# Mutating a minibinder against a Paenibacillus MscS domain-containing protein

The target is a mechanosensitive ion channel MscS domain-containing protein from Paenibacillus, possibly a single domain of it. The binder is an 89-residue minibinder.

Target sequence: MCFFFHSRLWARIKQLEVHQALLTERVDMLNARIEQLEAEVRSGIVVNPQLQQFLESKIGQYISISTSSVTVLGTVLAVGTDAVEIRETSGDIVIIPFSQISVVQ

Starting design: QPSSIYLRFLRKFWQALKKQGIVPPDADPDDDDEELIAFFQELAREDPNAEFDFGGRPVPILPTGDKPPIIIIRNSSDEALRLDELEDQ

Predicted complex (target, then binder):
């Protein structure tokens, strides 16, 4: 009776230690993500890897970008982590931060 | 990770304005991205019709409330002036 209870208790302790380690790792990952999001809110700079990847696939193509103030029509010249560079048919270059983008067509 | 092309442009633009005597001499946003963005937001709000000089090109800055502004570099018939080329200056 006592030997079997000790074995089961020791196994449960080990299982709890593994679960605690996994939870600690998840908490650390969530804290890092919260800090990144807080930095984005303070600066107004938005990093968006999915938007970046989509726009990179459009380099050299004519697209439409809707923002809060204007709609920009032009050819994608360059894409960064936080902004896109568009050449309009007028020849002007427009630098659009991702935080301004609502729709891309 | 790649650096911000937006912030790199703003820092180059700030330096150009500083050489022109437009930027207050006591401001230095080199270490503060929030201050840099806030400066250009305020600049665009105070004079929304202004076109600033950058590399001999007119650059209007579109005011956008509390978001980083949209920047337009005019006079693009000269294709030699691009953001990636500005890094060499």
């Amino acid at each position: 009776m006592c030997f079997f209870f000790h074995s089961r208790l020791w196994a449960r302790i080990k299982q709890l230690e593994v679960h605690q380690a996994l939870l600690t790792e998840r908490v650390d990952m969530l804290n890092a993500r919260i800090e990144q999001l807080e930095a984005e809110v303070r600066s107004g700079i938005v990093v968006n890897p999915q938007l970046q990847q989509f726009l990179e696939s459009k380099i050299g193509q004519y697209i439409s970008i809707s923002t809060s103030s204007v709609t920009v029509l032009g050819t994608v010249l360059a894409v960064g982590t936080d902004a896109v560079e568009i050449r309009e048919t007028s020849g002007d270059i427009v630098i659009i931060p991702f935080s301004q983008i609502s729709v891309v067509q | 990770q790649p650096s911000s092309i937006y912030l790199r442009f703003l820092r180059k633009f700030w330096q150009a304005l500083k050489k022109q005597g437009i930027v207050p001499p006591d401001a230095d946003p080199d270490d503060d991205d929030e201050e840099l963005i806030a400066f250009f937001q305020e600049l665009a709000r105070e004079d929304p019709n202004a076109e600033f000089d950058f590399g001999g090109r007119p650059v209007p800055i579109l005011p956008t409330g509390d978001k980083p502004p949209i920047i337009i570099i005019r006079n693009s018939s000269d294709e030699a002036l691009r953001l990636d080329e500005l890094e060499d200056q």

All structures and binding effects here come from computation, not from measurement.

In the starting design, binder Ile71 and Ile73 in strand 3 pair backbone to backbone with target Ile95 and Ile93. From helix 1, binder Ile5, Tyr6 and Phe9 cover a largely nonpolar patch that includes target Ile45, Ala83, Ile95 and Pro97. Helix 2 lies against target Arg42, Ser43 and Ile45, and the loop before strand 3 reaches target Val70 and Gln100. Every mutation is in the binder, and the starting design is the first lead.

## Trial 1: p.Ser76Tyr

With p.Ser76Tyr, predicted binding is essentially unchanged, and the lead stays. This loop serine only grazes target Ser90, and tyrosine finds no lasting partner, suggesting a peripheral position.

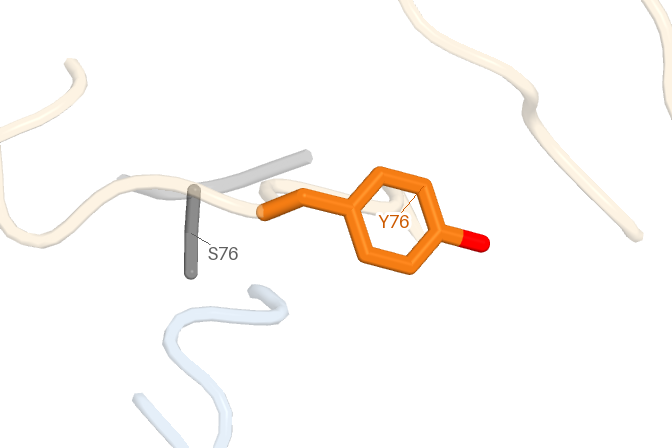
Close-up of p.Ser76Tyr with the old binder overlaid on the new pose, the old side chain gray and the new orange; target residues, otherwise blue, are too distant to appear. Throughout, dashed lines are the polar contacts of just the one model drawn; the text follows the consensus of the predictions, so the two can differ.

## Trial 2: p.Tyr6Phe

Predicted binding is reduced by p.Tyr6Phe, which is dropped. Either ring sits against target Ile45, Ala83, Ile95 and Pro97 from helix 1. The hydroxyl seems to matter, though the contacts do not show why.

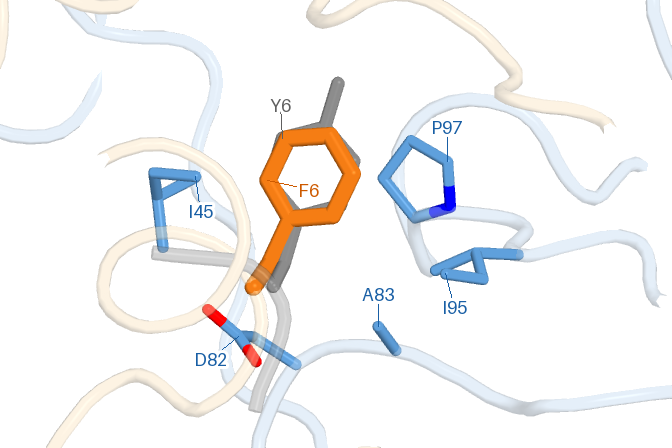
The p.Tyr6Phe site among target Ile45, Asp82, Ala83, Ile95 and Pro97.

## Trial 3: p.Ile37Val

The mutation p.Ile37Val improves predicted binding and becomes part of the current lead. In helix 2, isoleucine touches target Ser43 and Ile45, while valine, a carbon shorter, keeps only Ile45. Binder Ile5 now reaches target Val84, and binder Tyr6 gains a backbone hydrogen bond with target Asp82. The smaller residue may let helix 1 settle more closely.

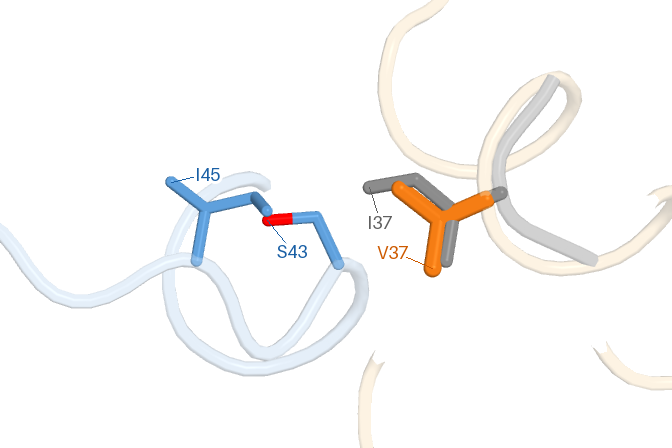
Target Ser43 and Ile45 beside p.Ile37Val.

## Trial 4: p.Leu7Tyr

After p.Leu7Tyr, predicted binding is greatly reduced, so leucine stays. This helix 1 residue rests on target Ile45. Tyrosine keeps that contact and adds a hydrogen bond to target Ser43, but binder Val37 loses its hold on target Ile45. The ring probably crowds a spot shared by both helices.

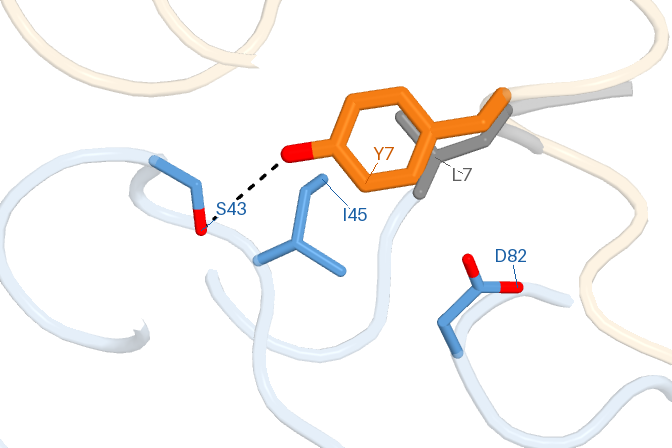
The p.Leu7Tyr site with target Ser43, Ile45 and Asp82.

## Trial 5: p.Leu81Asn

Predicted binding is about the same with p.Leu81Asn, which is not adopted. The loop leucine lies against target Ile93, whereas the polar asparagine makes no stable contact. That nonpolar contact appears dispensable.

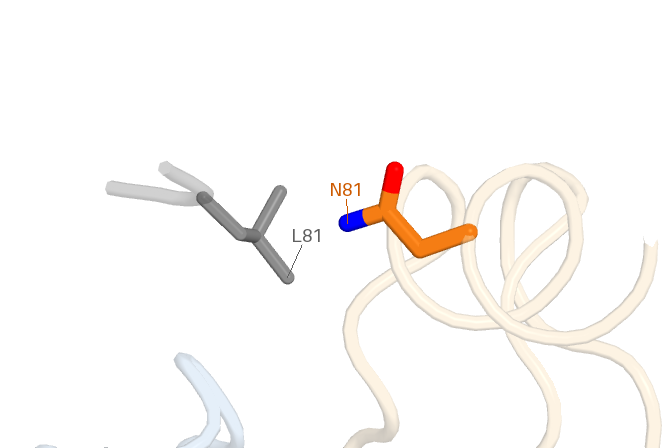
The old binder overlaid on the new pose for p.Leu81Asn, with no target residue near enough to draw.

## Trial 6: p.Leu81Phe

At the same position, p.Leu81Phe reduces predicted binding and is set aside. Phenylalanine trades leucine's packing for a glancing touch on target Glu85 and Ile93. Backbone hydrogen bonds rearrange elsewhere, and binder Ile5 loses target Ala83 and Val84. Since asparagine is tolerated, the cost plausibly comes from bulk shifting the binder.

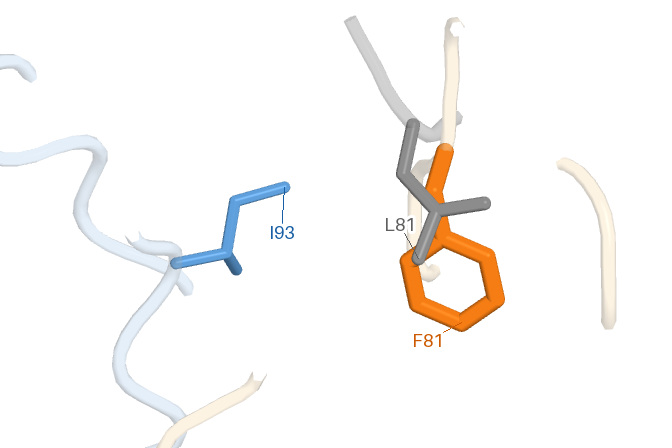
Target Ile93 next to p.Leu81Phe.

## Trial 7: p.Glu34Ala

Predicted binding is improved by p.Glu34Ala, which joins p.Ile37Val in the current lead. The helix 2 glutamate lies against target Arg42 and forms a salt bridge with it. Alanine gives up the bridge but touches both target Arg42 and Ser43, while binder Ile73 gains contact with target Ile95. Salt bridges often barely repay the cost of shedding water, so a compact, helix-favoring residue may be worth more here.

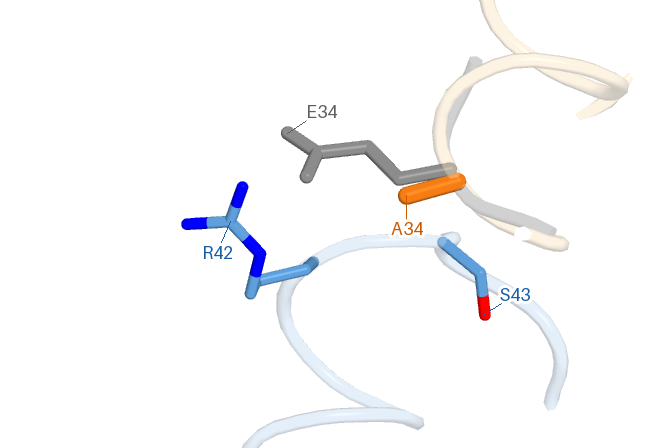
The p.Glu34Ala site with target Arg42 and Ser43.

## Trial 8: p.Leu62Trp

With p.Leu62Trp, predicted binding is reduced, and the current lead stands. Both loop residues meet target Val70, so the larger ring adds no partner. Meanwhile, binder Val37, Ile73 and Arg74 lose packing against target Ser43, Ile95 and Asp92, respectively. Accommodating tryptophan may disturb the wider fit.

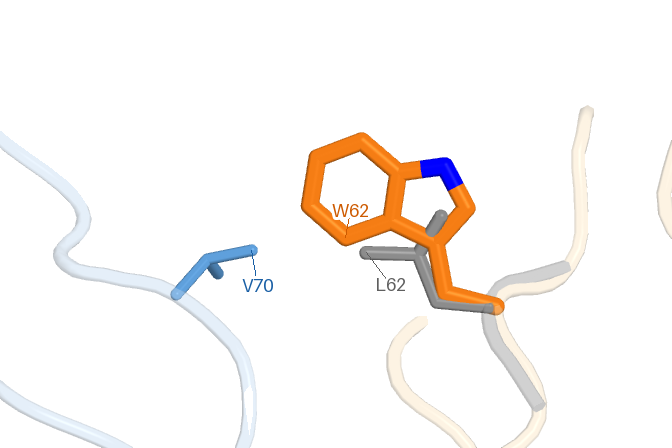
Target Val70 alongside p.Leu62Trp.

## Trial 9: p.Tyr6Asn

The mutation p.Tyr6Asn sharply reduces predicted binding and is discarded. The backbone hydrogen bond with target Asp82 survives, but tyrosine's contacts with target Ile45, Ala83, Ile95 and Pro97 all vanish. Asparagine is probably too short and polar to cover this patch. Taken with the phenylalanine result, this suggests that both ring and hydroxyl contribute.

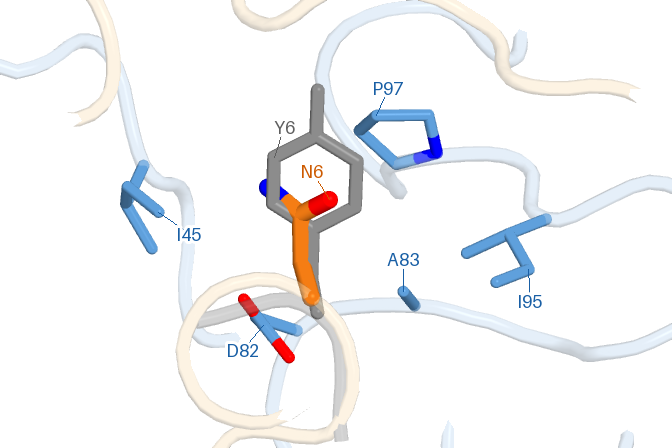
Target Ile45, Asp82, Ala83, Ile95 and Pro97 around p.Tyr6Asn.

## Trial 10: p.Ser4Gln

Predicted binding is effectively unchanged by p.Ser4Gln, and serine is retained. The loop serine hydrogen-bonds to target Asp82, while glutamine only brushes target Thr81 and Asp82. Binder Tyr6 also loses target Ile95. A new backbone hydrogen bond between binder Leu7 and target Asp82 may offset these losses.

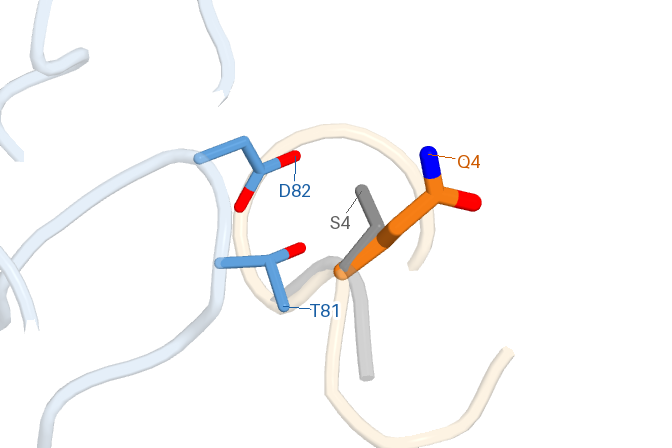
The p.Ser4Gln site near target Thr81 and Asp82.

## Trial 11: p.Lys67Ser

Introducing p.Lys67Ser reduces predicted binding, so lysine stays. The long loop side chain lies along target Gln100, which serine scarcely reaches. Binder Ile72 gains target Asp92, but binder Val37, Ile73 and Arg74 lose the same packing as in trial 8. Lysine may help position the loop and the strand that follows.

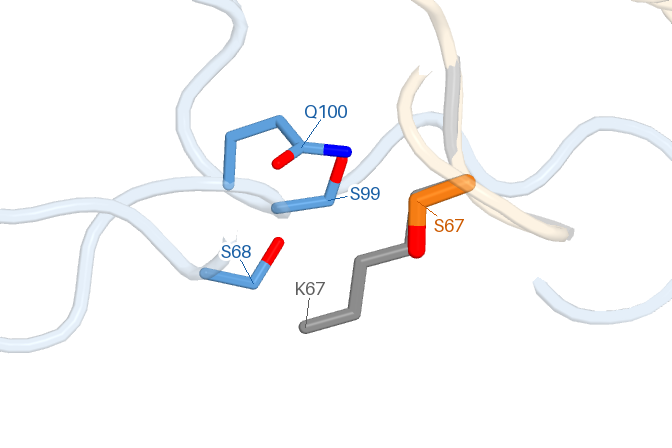
The p.Lys67Ser site with target Ser68, Ser99 and Gln100.

## Trial 12: p.Lys67Asn

With p.Lys67Asn, predicted binding is also reduced, and the current lead is kept. Asparagine preserves the contact with target Gln100, so touching it is evidently not enough. As with serine, binder Ile72 gains target Asp92 and binder Ile73 loses target Ile95; binder Ile5 and Leu81 also lose contacts. Lysine's length or charge could be what both replacements lack.

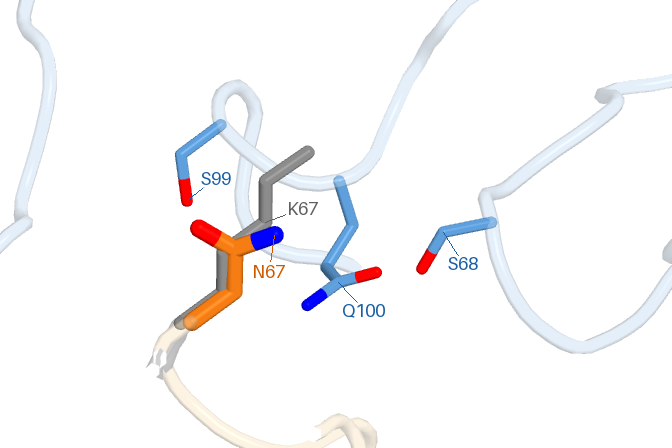
Target Ser68, Ser99 and Gln100 near p.Lys67Asn.

## Trial 13: p.Asp33Ser

The mutation p.Asp33Ser leaves predicted binding about level and is not carried forward. Either residue merely skims target Ser43 from helix 2, so the charge here seems to matter little.

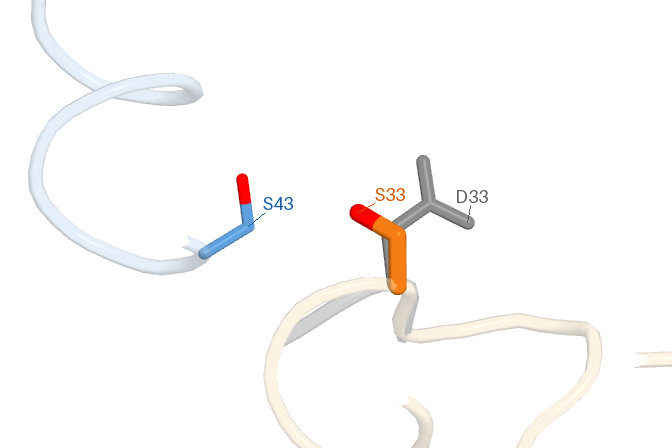
Target Ser43 beside p.Asp33Ser.

## Trial 14: p.Val37Tyr

Predicted binding is strongly reduced by p.Val37Tyr, and valine remains. Valine in the current lead touches target Ser43 and Ile45, but tyrosine keeps only Ser43. Binder Ile5 also loses target Val79, Val84 and Glu85. As valine outperforms isoleucine too, this site probably has little room, with extra bulk unseating helix 1.

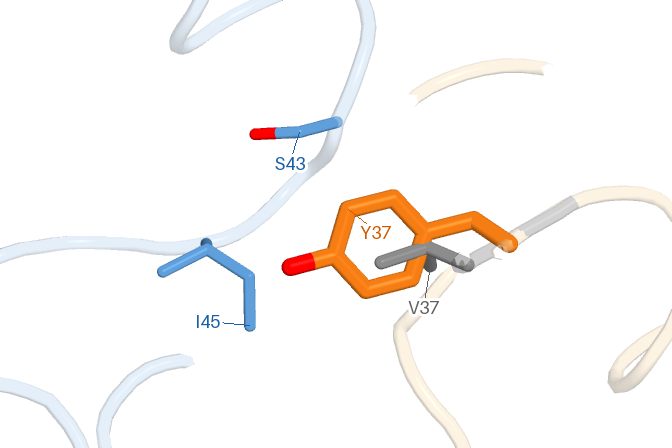
The p.Val37Tyr site with target Ser43 and Ile45.

## Trial 15: p.Ile71Trp

After p.Ile71Trp, predicted binding is greatly reduced, and the mutation is rejected. Both residues pair through the strand 3 backbone with target Ile95. New contacts appear elsewhere, including binder Ile70 with target Ile96, but binder Ile5, Ile73 and Arg74 lose packing against target Glu85, Ile95 and Asp92, respectively. The bulky ring may distort how the strand and helix 1 sit together.

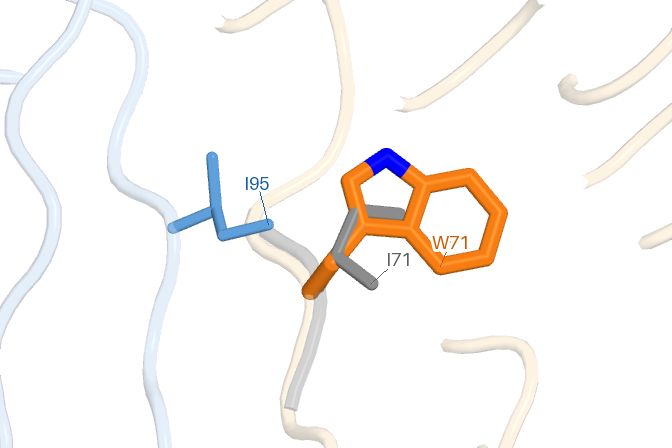
Target Ile95 next to p.Ile71Trp.

## Trial 16: p.Arg74His

The mutation p.Arg74His reduces predicted binding, so arginine is kept. Just beyond strand 3, arginine lies against target Asp92 and forms a salt bridge. Histidine, mostly uncharged at neutral pH, stays in contact but offers a hydrogen bond instead. Binder Ile5 and Ile73 lose some packing, while binder Ser77 and Glu79 gain backbone hydrogen bonds with target Arg87. The lost charge pair is a likely cause of the decline.

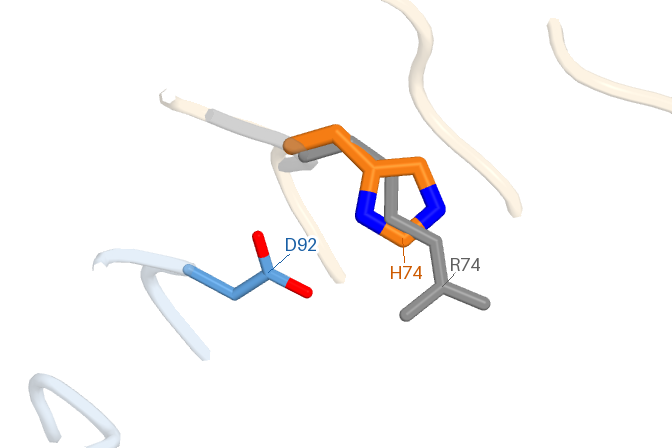
The p.Arg74His site with target Asp92.

## The final design

The best design combines p.Glu34Ala+p.Ile37Val. Its predicted binding is greatly improved over the start, and its interface is modelled with confidence.

Final sequence: QPSSIYLRFLRKFWQALKKQGIVPPDADPDDDDAELVAFFQELAREDPNAEFDFGGRPVPILPTGDKPPIIIIRNSSDEALRLDELEDQ

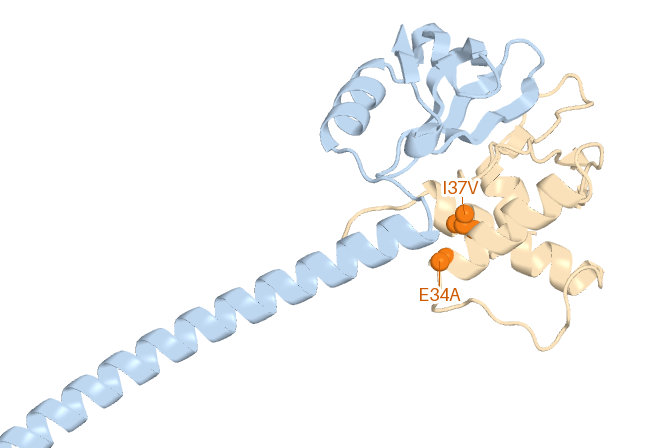
The whole final complex, target pale blue and binder pale orange, with the side chains from p.Glu34Ala+p.Ile37Val as orange spheres.

## What this target wants from a binder

The predictions favor a binder strand paired with target Ile93 and Ile95, next to a helix covering the nonpolar patch of target Ile45, Ala83, Ile95 and Pro97. Binder position 6 does best with tyrosine, ahead of phenylalanine and far ahead of asparagine. Binder Ile5 and Ile73 are never mutated, but their nonpolar contacts often erode when predicted binding falls.

Opposite target Arg42, Ser43 and Ile45, small side chains are preferred: alanine at binder position 34 and valine at 37. Long, positively charged residues are favored at binder positions 67 and 74, facing target Gln100 and Asp92. Binder positions 4, 33, 76 and 81 each tolerate a polar replacement without gain.

The main thing to avoid is added aromatic bulk at binder positions 7, 37, 62, 71 and 81, where it reduces predicted binding and costs contacts elsewhere. A local hydrogen bond or salt bridge appears worthwhile only when the rest of the interface stays well seated.